# Designing a nanobody against a calponin-homology domain protein

The site on this hymenopteran calponin-homology (CH) domain-containing protein poses a problem of mixed chemistry. Its helices expose aliphatic and aromatic side chains among amides and positive charges, with an aspartate on a neighbouring loop. A binder has to cover the greasy surface without stranding the polar groups around it.

Target sequence: MSPFAKFRQLDRQNSAPCSPSTPKTPGKEFQFKFTDPTVQNNAALIKERLLSWCRAKTKEYENVQLDNFSTSWSNGLGFCALIHHFRPDAFDYHSLRPEDRRKNFELAFTKADEVAGIAPLLDVEDMVMMRRPDWKCVFTYVQSIYRRFKDED

Starting nanobody: DVQLVESGGGLVQPGGSLRLSCAASGFTFDELVMSWFRQAPGKEREFIGAIGVNGRPTYYADSEKGRFTISRDNSKNTLYLQMNSLRPEDTAVYYCAAIDILLYSPGGPYEYWGQGTLVTVSS

This is the structural model for those sequences.
């Protein structure tokens, strides 16, 4: 039995995107490949390491508690805090409120693109509609933030 | 920075064995997926296999046929390639490569490369 036959038995979690439409940016080739055996067998470690990085960068930010890649991001402030940590002149974080979810998502995704070239891989309306977004979609976007900033600070 | 230095290459007779080492220096070895590649004269660089941050799982290209074993020792920041039953067609420069596990894809771009070590299999 080839390794690729065993690979196809794994869940197709990439087929259930948090957005019903394709991302506005080109191609899924930039997305983290969750079906890869190395990723699959290290999934818990990978998630915890990226979360730990996010928590370290957002430690001093109010209304941010990052325990997962789904509900913890539903108020939008985790994204705002991450971007603000690396680009504090981009906007005023202290004026933001957790209940203003649409505003927070719009600000974070727009500013990440404007000040850092981070493609807006998540759709604001999908995030507003979903209190429990697909963790793989959130992880993929946060990973793109990590890729941009991992060598800073 | 991560710096990768291969060693252990040399001349070996067909049917012989050789163990290559790749010494890594840097602060993030346990965050790296490590991989071996080789490039034979006149050929494109060929993926051999990859090993995850905890030494599991080991992933091999179909063509290696079970003669090669990749391992790592995170306490020594070292990646290994054990090659057995060597054949003249295994003659190549062998490279180790590394990438942050959070950026990994198989066959995709690797952030760090060693200089290579030459393995010659000849009678």
């Amino acid at each position: 039995m080839s390794p690729f036959a065993k690979f196809r038995q794994l869940d197709r979690q990439n087929s259930a995107p948090c957005s019903p439409s394709t991302p506005k940016t080109p191609g899924k080739e930039f997305q983290f490949k969750f079906t890869d055996p190395t990723v699959q067998n290290n999934a818990a470690l990978i998630k915890e390491r990226l979360l730990s990085w996010c928590r370290a960068k957002t430690k001093e930010y109010e209304n941010v508690q990052l325990d997962n890649f789904s509900t913890s991001w539903s108020n939008g402030l985790g994204f705002c805090a991450l971007i603000h940590h690396f680009r504090p002149d981009a906007f005023d974080y202290h004026s933001l409120r957790p209940e203003d979810r649409r505003k927070n998502f719009e600000l974070a995704f727009t500013k990440a693109d404007e000040v850092a070239g981070i493609a807006p891989l998540l759709d604001v309306e999908d995030m507003v509609m979903m209190r429990r977004p697909d963790w793989k979609c959130v992880f993929t976007y946060v990973q793109s933030i990590y890729r941009r900033f991992k060598d800073e600070d | 920075d991560v710096q990768l230095v291969e060693s252990g290459g040399g001349l070996v007779q067909p049917g012989g064995s050789l163990r290559l080492s790749c010494a890594a220096s840097g602060f993030t070895f346990d965050e790296l997926v490590m991989s071996w590649f080789r490039q034979a004269p006149g050929k494109e660089r060929e993926f051999i296999g990859a090993i995850g941050v905890n030494g599991r799982p080991t992933y091999y290209a179909d063509s290696e046929k079970g003669r090669f074993t990749i391992s790592r020792d995170n306490s020594k920041n070292t990646l290994y390639l054990q090659m057995n039953s060597l054949r003249p067609e295994d003659t190549a420069v062998y490279y180790c490569a590394a990438i942050d596990i959070l950026l990994y894809s198989p066959g995709g771009p690797y952030e760090y490369w060693g200089q290579g070590t030459l393995v010659t299999v000849s009678s």

Nothing here is measured: the structures are predictions, and every outcome is inferred from them. Numbering runs sequentially along each chain, not by an antibody scheme. All mutations are in the binder, and each round modifies, and is compared with, the incumbent, the best design so far.

At the start, binder CDR3 residues 100 to 103 lie against target Ile46, Leu50, Gln143, Tyr146, Arg147 and Lys150. CDR1 meets target Arg49, and CDR2 touches target Pro37 and Leu45.

1. Asp100→Leu/Tyr104→Thr ranks worse than the starting design. Asp100 hydrogen-bonds to target Tyr146, which a leucine side chain cannot do, and Tyr104 covers target Asp36 and Thr38 with a ring that threonine lacks. The variant cannot be placed reliably, and either loss could be responsible.

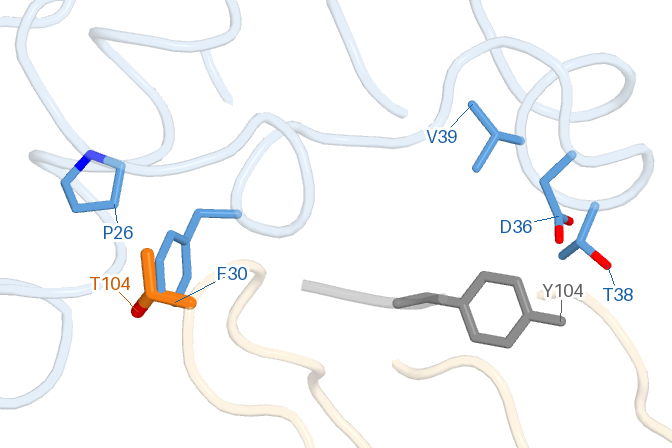
Tyr104→Thr laid onto the earlier pose near target Asp36 and Thr38, with the old side chain gray, the new one orange and target residues blue. In every panel, a dashed line is a polar contact in that particular model; the text follows the consensus of the predictions, so the two can differ.

2. Arg56→Thr/Pro106→Lys is predicted to be helpful and becomes the incumbent. Arg56 has no stable partner, while Thr56 grazes target Asn42. Position 106 trades packing on target Asp36 for a faint touch on Phe32. The pose shifts, bringing binder Tyr104 onto target Val39 and breaking a backbone hydrogen bond between binder Asp30 and target Arg49. These contacts do not clearly explain the gain.

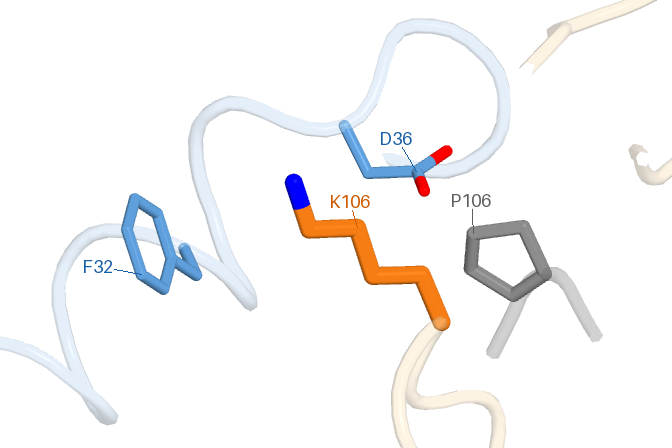
Pro106→Lys with target Phe32 and Asp36.

3. Asn54→Asp ranks better and is carried forward. The asparagine makes no lasting contact, whereas the aspartate hydrogen-bonds to target Asn41, plausibly because a carboxylate is a good acceptor for an amide. An accompanying shift may also contribute: binder Thr58 engages target Asp36 and binder Leu103 reaches target Gln143, although binder Pro57 loses its packing.

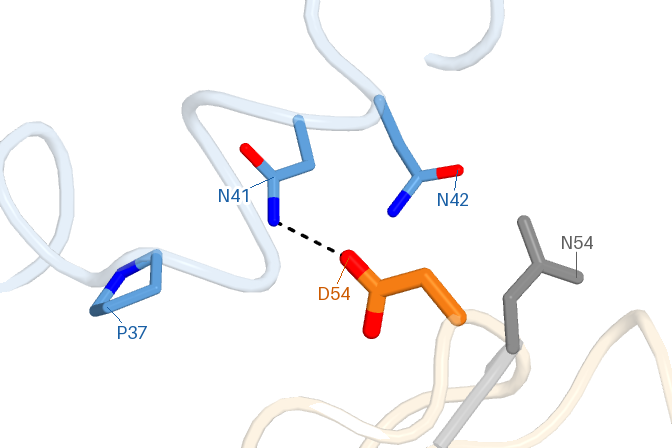
Asn54→Asp near target Asn41 and Asn42, with the old binder laid onto the new pose.

4. With Leu103→Tyr, the nanobody is predicted to bind much more weakly. The leucine nestles among target Gln143, Tyr146, Arg147 and Lys150, whose side chains offer considerable hydrocarbon surface despite their polar tips. A larger, rigid phenol probably fits poorly there, though no dependable pose is available to show it.

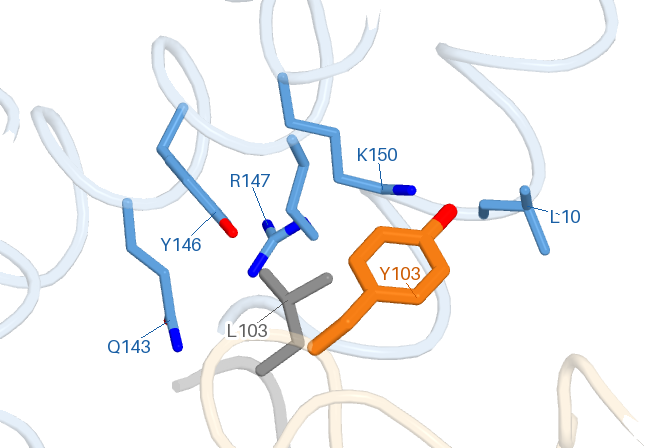
Leu103→Tyr among target Gln143, Tyr146, Arg147 and Lys150.

5. Ile101→Met/Leu102→Ser is far inferior by the score. Ile101 rests on target Asn42 and Ile46, and Leu102 sits among target Ile46, Arg49, Leu50 and Tyr146. The variant has no reliable placement. A small polar serine would leave that hydrophobic patch uncovered, but the methionine may share the blame.

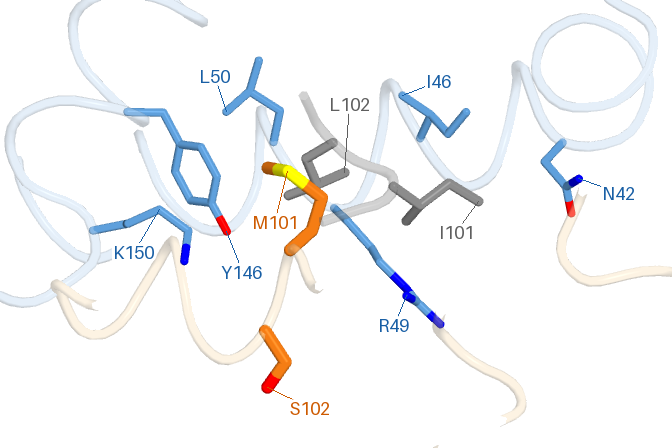
Ile101→Met/Leu102→Ser laid onto the earlier pose, with target Ile46, Leu50 and Tyr146.

6. Ser105→Asp/Lys106→Tyr ranks far worse. In the incumbent, Ser105 hydrogen-bonds to target Gln143, and Lys106 by now forms a salt bridge with target Asp11 and hydrogen bonds to Ser15 and Ser144. In the variant's shifted pose, Asp105 lies against target Lys33, and Tyr106 against target Lys6 and Asp36. Exchanging a polar network for simple packing is a likely cost.

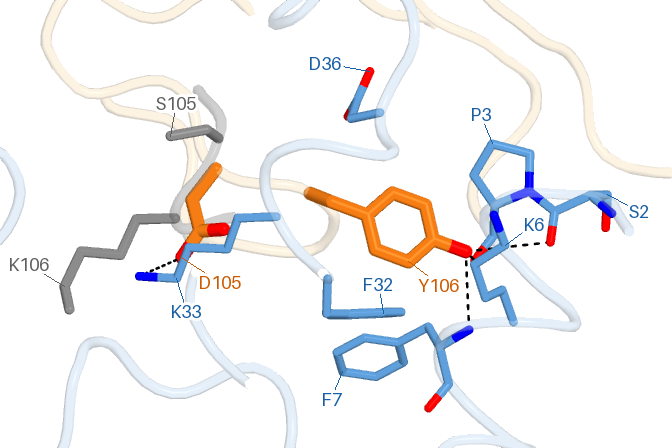
Ser105→Asp/Lys106→Tyr near target Lys6, Lys33 and Asp36, with the old binder laid onto the new pose.

7. Asp100→Pro is predicted to diminish binding sharply. The aspartate hydrogen-bonds to target Tyr146 and pairs with target Lys150. Proline can do neither and also restricts the backbone, so it may distort CDR3. The modelling settles on no convincing complex.

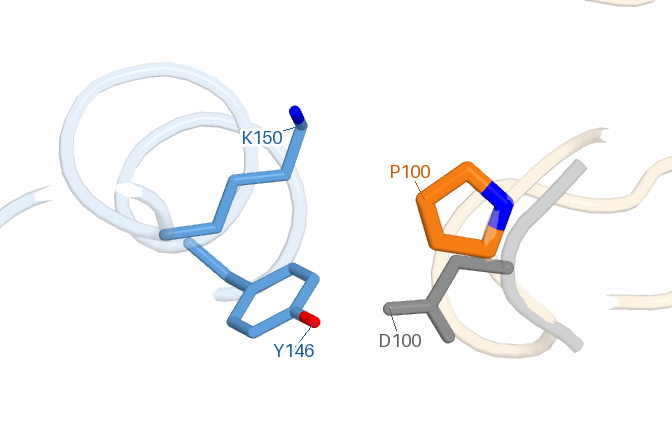
Asp100→Pro beside target Tyr146 and Lys150.

8. Ile101→His/Pro109→Tyr is predicted to be very harmful. A polar ring replaces the aliphatic contact with target Ile46, and a bulky tyrosine replaces a proline that only skims target Asn14 and Arg147. With the resulting pose uncertain, poorer packing cannot be distinguished from a change in loop shape.

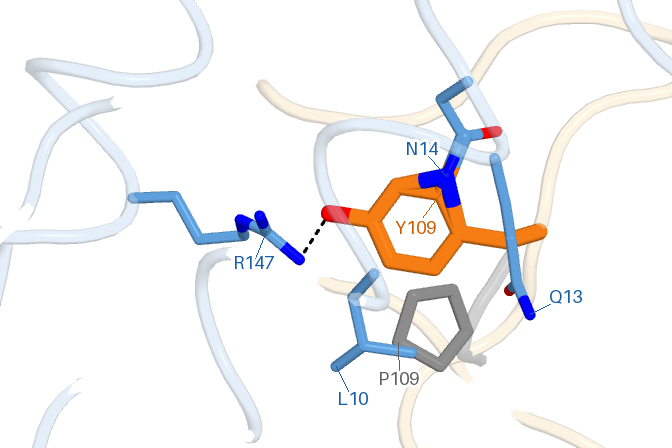
Pro109→Tyr near target Asn14 and Arg147.

9. Glu31→Tyr/Lys106→Ser is inferior by the score. Tyr31 leans on target Arg49, which the glutamate hardly reaches. Ser106 hydrogen-bonds to target Arg147 and, backbone to backbone, to target Gln31, but the bridge to Asp11 is gone. As the pose moves, binder Asp100 also loses its bridge to target Lys150, so lost charge pairs may outweigh the new contacts.

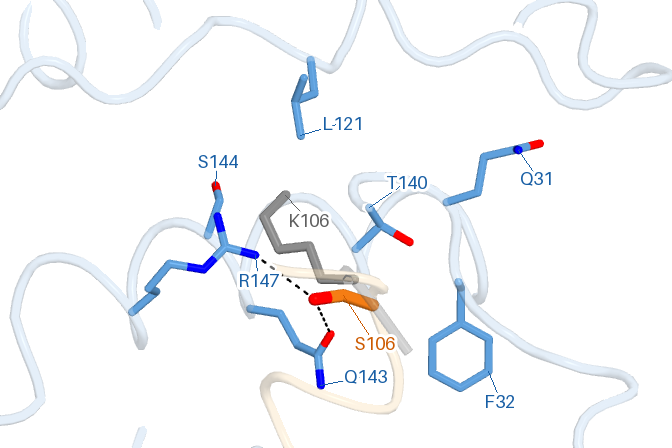
Lys106→Ser with target Gln31, Ser144 and Arg147.

10. Lys106→Arg ranks worse. Arginine keeps the salt bridge to target Asp11 and the hydrogen bond to Ser144, but loses the bond to Ser15 and brings its charge close to target Arg147. Repulsion is a reasonable explanation, particularly as binder Gly107 loses its backbone hydrogen bond to that same residue.

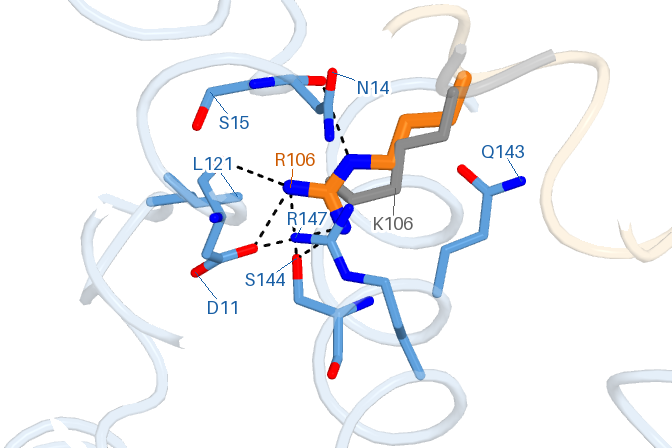
Lys106→Arg with target Asp11, Ser144 and Arg147.

11. Val53→Pro/Lys106→Pro is predicted to boost binding greatly and takes over as incumbent. Val53 has no persistent contact at this stage, while Pro53 sits on target Leu45. Position 106, restored to proline, leaves its polar network for target Lys33 and Asp36. The binder resettles, with its Glu31 against target Arg49, its Val33 against Thr38, and its Asp54 making a backbone hydrogen bond with Asn42. The prolines may stiffen their loops usefully, but this round cannot separate their effects.

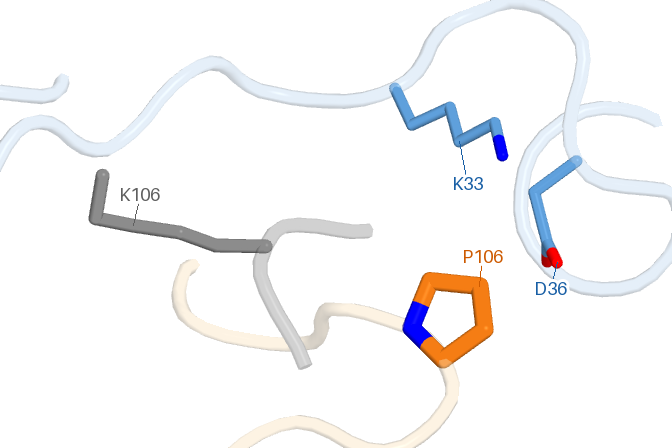
Lys106→Pro near target Lys33 and Asp36, with the old binder laid onto the new pose.

12. Leu102→Ile is predicted to be harmless but no improvement, so leucine stays. Isoleucine loses target Ile46 while keeping Arg49, Leu50, Tyr146 and the backbone hydrogen bond to Gln143. The patch apparently accepts either branching pattern in an aliphatic side chain of this size.

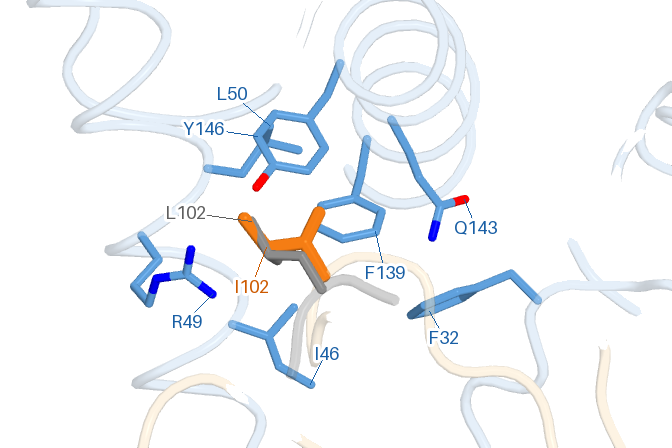
Leu102→Ile among target Ile46, Arg49, Leu50 and Tyr146.

13. Asp54→Leu ranks far worse. The aspartate contacts target Asn41 and hydrogen-bonds to Asn42, whereas leucine lies on target Leu45. Even with fresh packing from binder Pro57, hydrophobic contact seems a poor substitute for those hydrogen bonds.

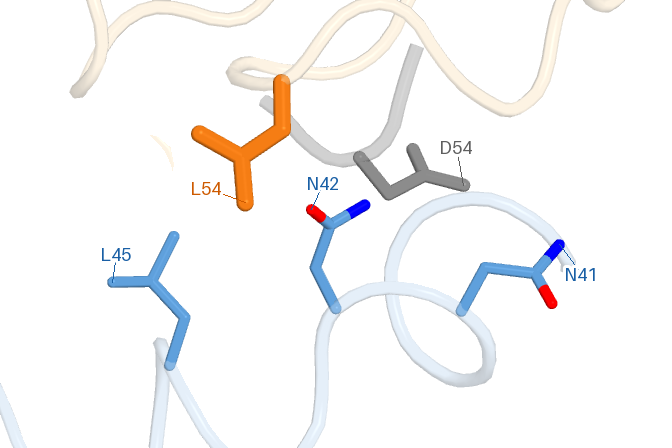
Asp54→Leu with target Asn41, Asn42 and Leu45.

14. Much weaker binding is predicted for Asp54→Leu/Ser105→Glu. Leu54 again abandons target Asn42 for Leu45. In a shifted pose, position 105 exchanges contact with target Phe30 for a salt bridge to Arg147, which evidently does not rescue the design.

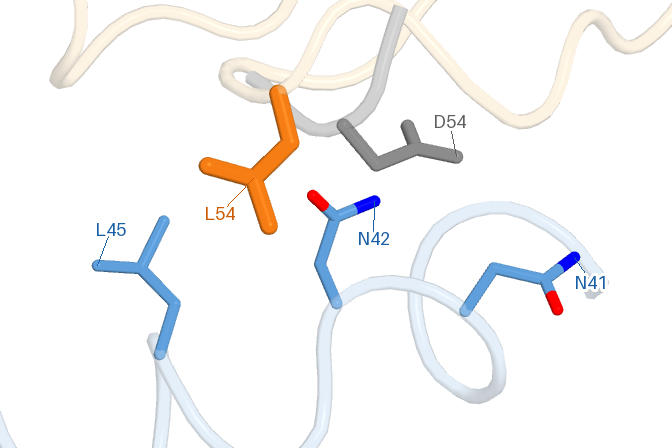
Asp54→Leu in the double mutant, beside target Asn41, Asn42 and Leu45.

15. Pro53→Lys is predicted to diminish binding. Lysine retains the packing on target Leu45 and adds a backbone hydrogen bond with Asn42, so the contacts do not account for the decline. Proline's constraint on CDR2 may be what is missed.

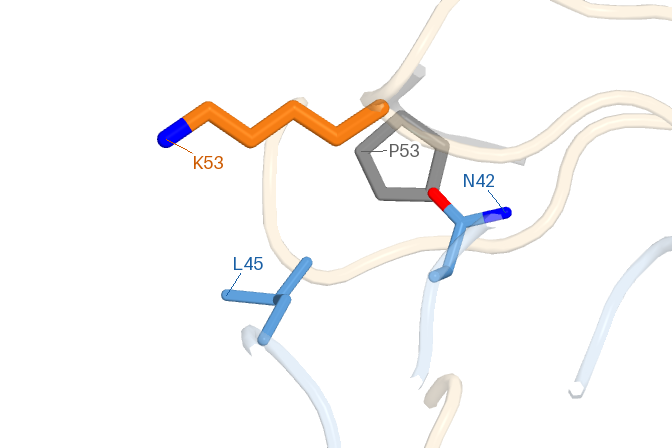
Pro53→Lys with target Asn42 and Leu45.

16. Glu31→Leu ranks about level with the incumbent and is not retained. Leucine gives up the salt bridge to target Arg49 but lies against both Arg49 and Leu45. Binder Asp100 also loses a bridge to that arginine. Added hydrophobic contact may roughly repay the lost electrostatics.

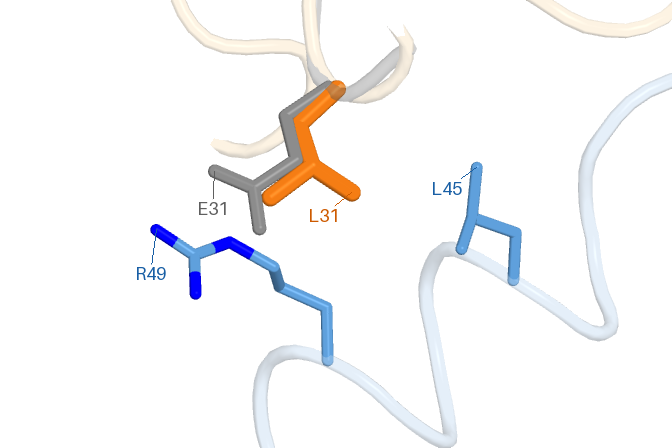
Glu31→Leu near target Leu45 and Arg49, with the old binder laid onto the new pose.

17. Asp30→Asn/Leu103→Gly is far inferior by the score. Asp30 only brushes target Leu45, whereas Leu103 fills the space by target Tyr146, Arg147 and Lys150. Glycine removes that side chain and loosens the loop, making it the likelier culprit, but it is not tested alone and the variant has no trustworthy pose.

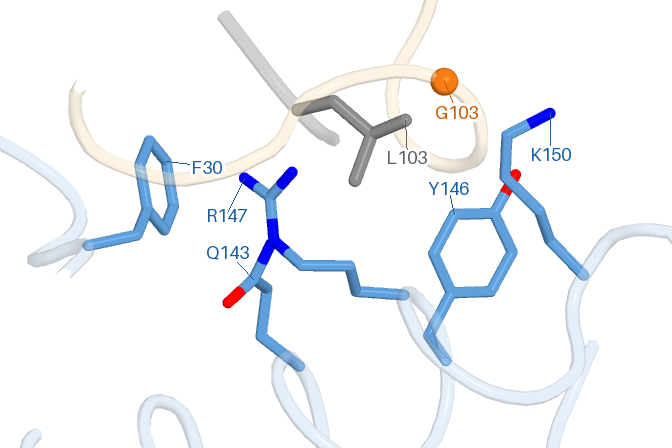
Leu103→Gly laid onto the earlier pose, with target Tyr146, Arg147 and Lys150.

18. Ala50→Val is predicted to bind more tightly and is kept. Both side chains make only marginal contact with target Thr38, so the benefit is probably indirect, perhaps through extra bulk repositioning CDR2. Binder Pro53 gains contact with target Asn42 and binder Tyr59 hydrogen-bonds to target Asp36, while some packing on target Val39 and Asn41 is lost.

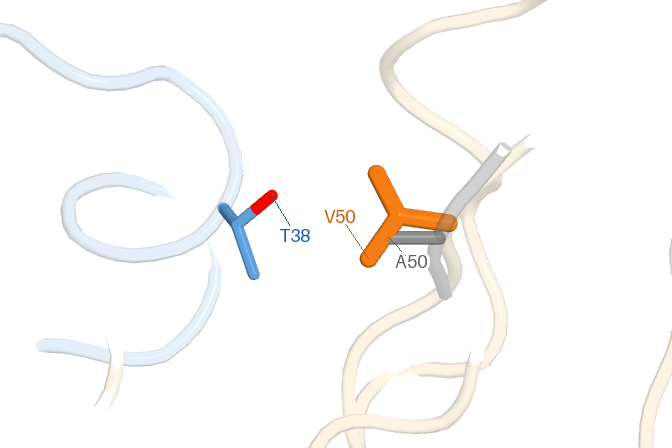
Ala50→Val near target Thr38, with the old binder laid onto the new pose.

The round 18 design is the best overall, ranking far better than the start, with a confidently predicted interface. It carries Ala50→Val/Val53→Pro/Asn54→Asp/Arg56→Thr, all in CDR2, and position 106 is back to its original proline.

Final nanobody: DVQLVESGGGLVQPGGSLRLSCAASGFTFDELVMSWFRQAPGKEREFIGVIGPDGTPTYYADSEKGRFTISRDNSKNTLYLQMNSLRPEDTAVYYCAAIDILLYSPGGPYEYWGQGTLVTVSS

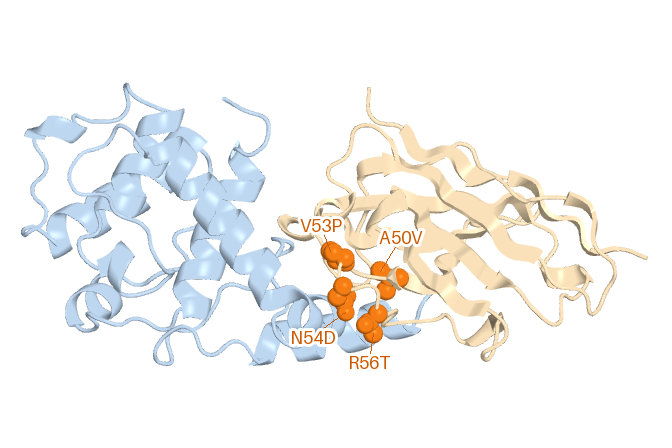
The final complex, with the target pale blue, the binder pale orange and side chains that differ from the start as orange spheres.

For this target, the predictions favor an aliphatic CDR3 centre with polar partners around it. Binder Ile101, Leu102 and Leu103 cover the surface around target Ile46, Leu50 and Tyr146, and isoleucine serves about as well at 102. Acidic residues meet the surrounding positive charge: binder Asp100 engages target Arg49 and Tyr146, and binder Glu111 pairs with target Lys150. Binder position 31 accepts either glutamate or leucine.

In CDR2, the predictions favor valine at 50, proline at 53 against target Leu45, and aspartate at 54 hydrogen-bonded to target Asn42. Binder Thr58 and Tyr59 extend the interface across target Asp36 to Thr38.

The clearest things to avoid in the binder are proline at 100, tyrosine at 103, leucine at 54 and lysine at 53, along with arginine at 106 near target Arg147. Paired mutations also argue, less directly, against shrinking 102 or 103. A new contact alone is a poor guide, since several variants gain one and still rank worse.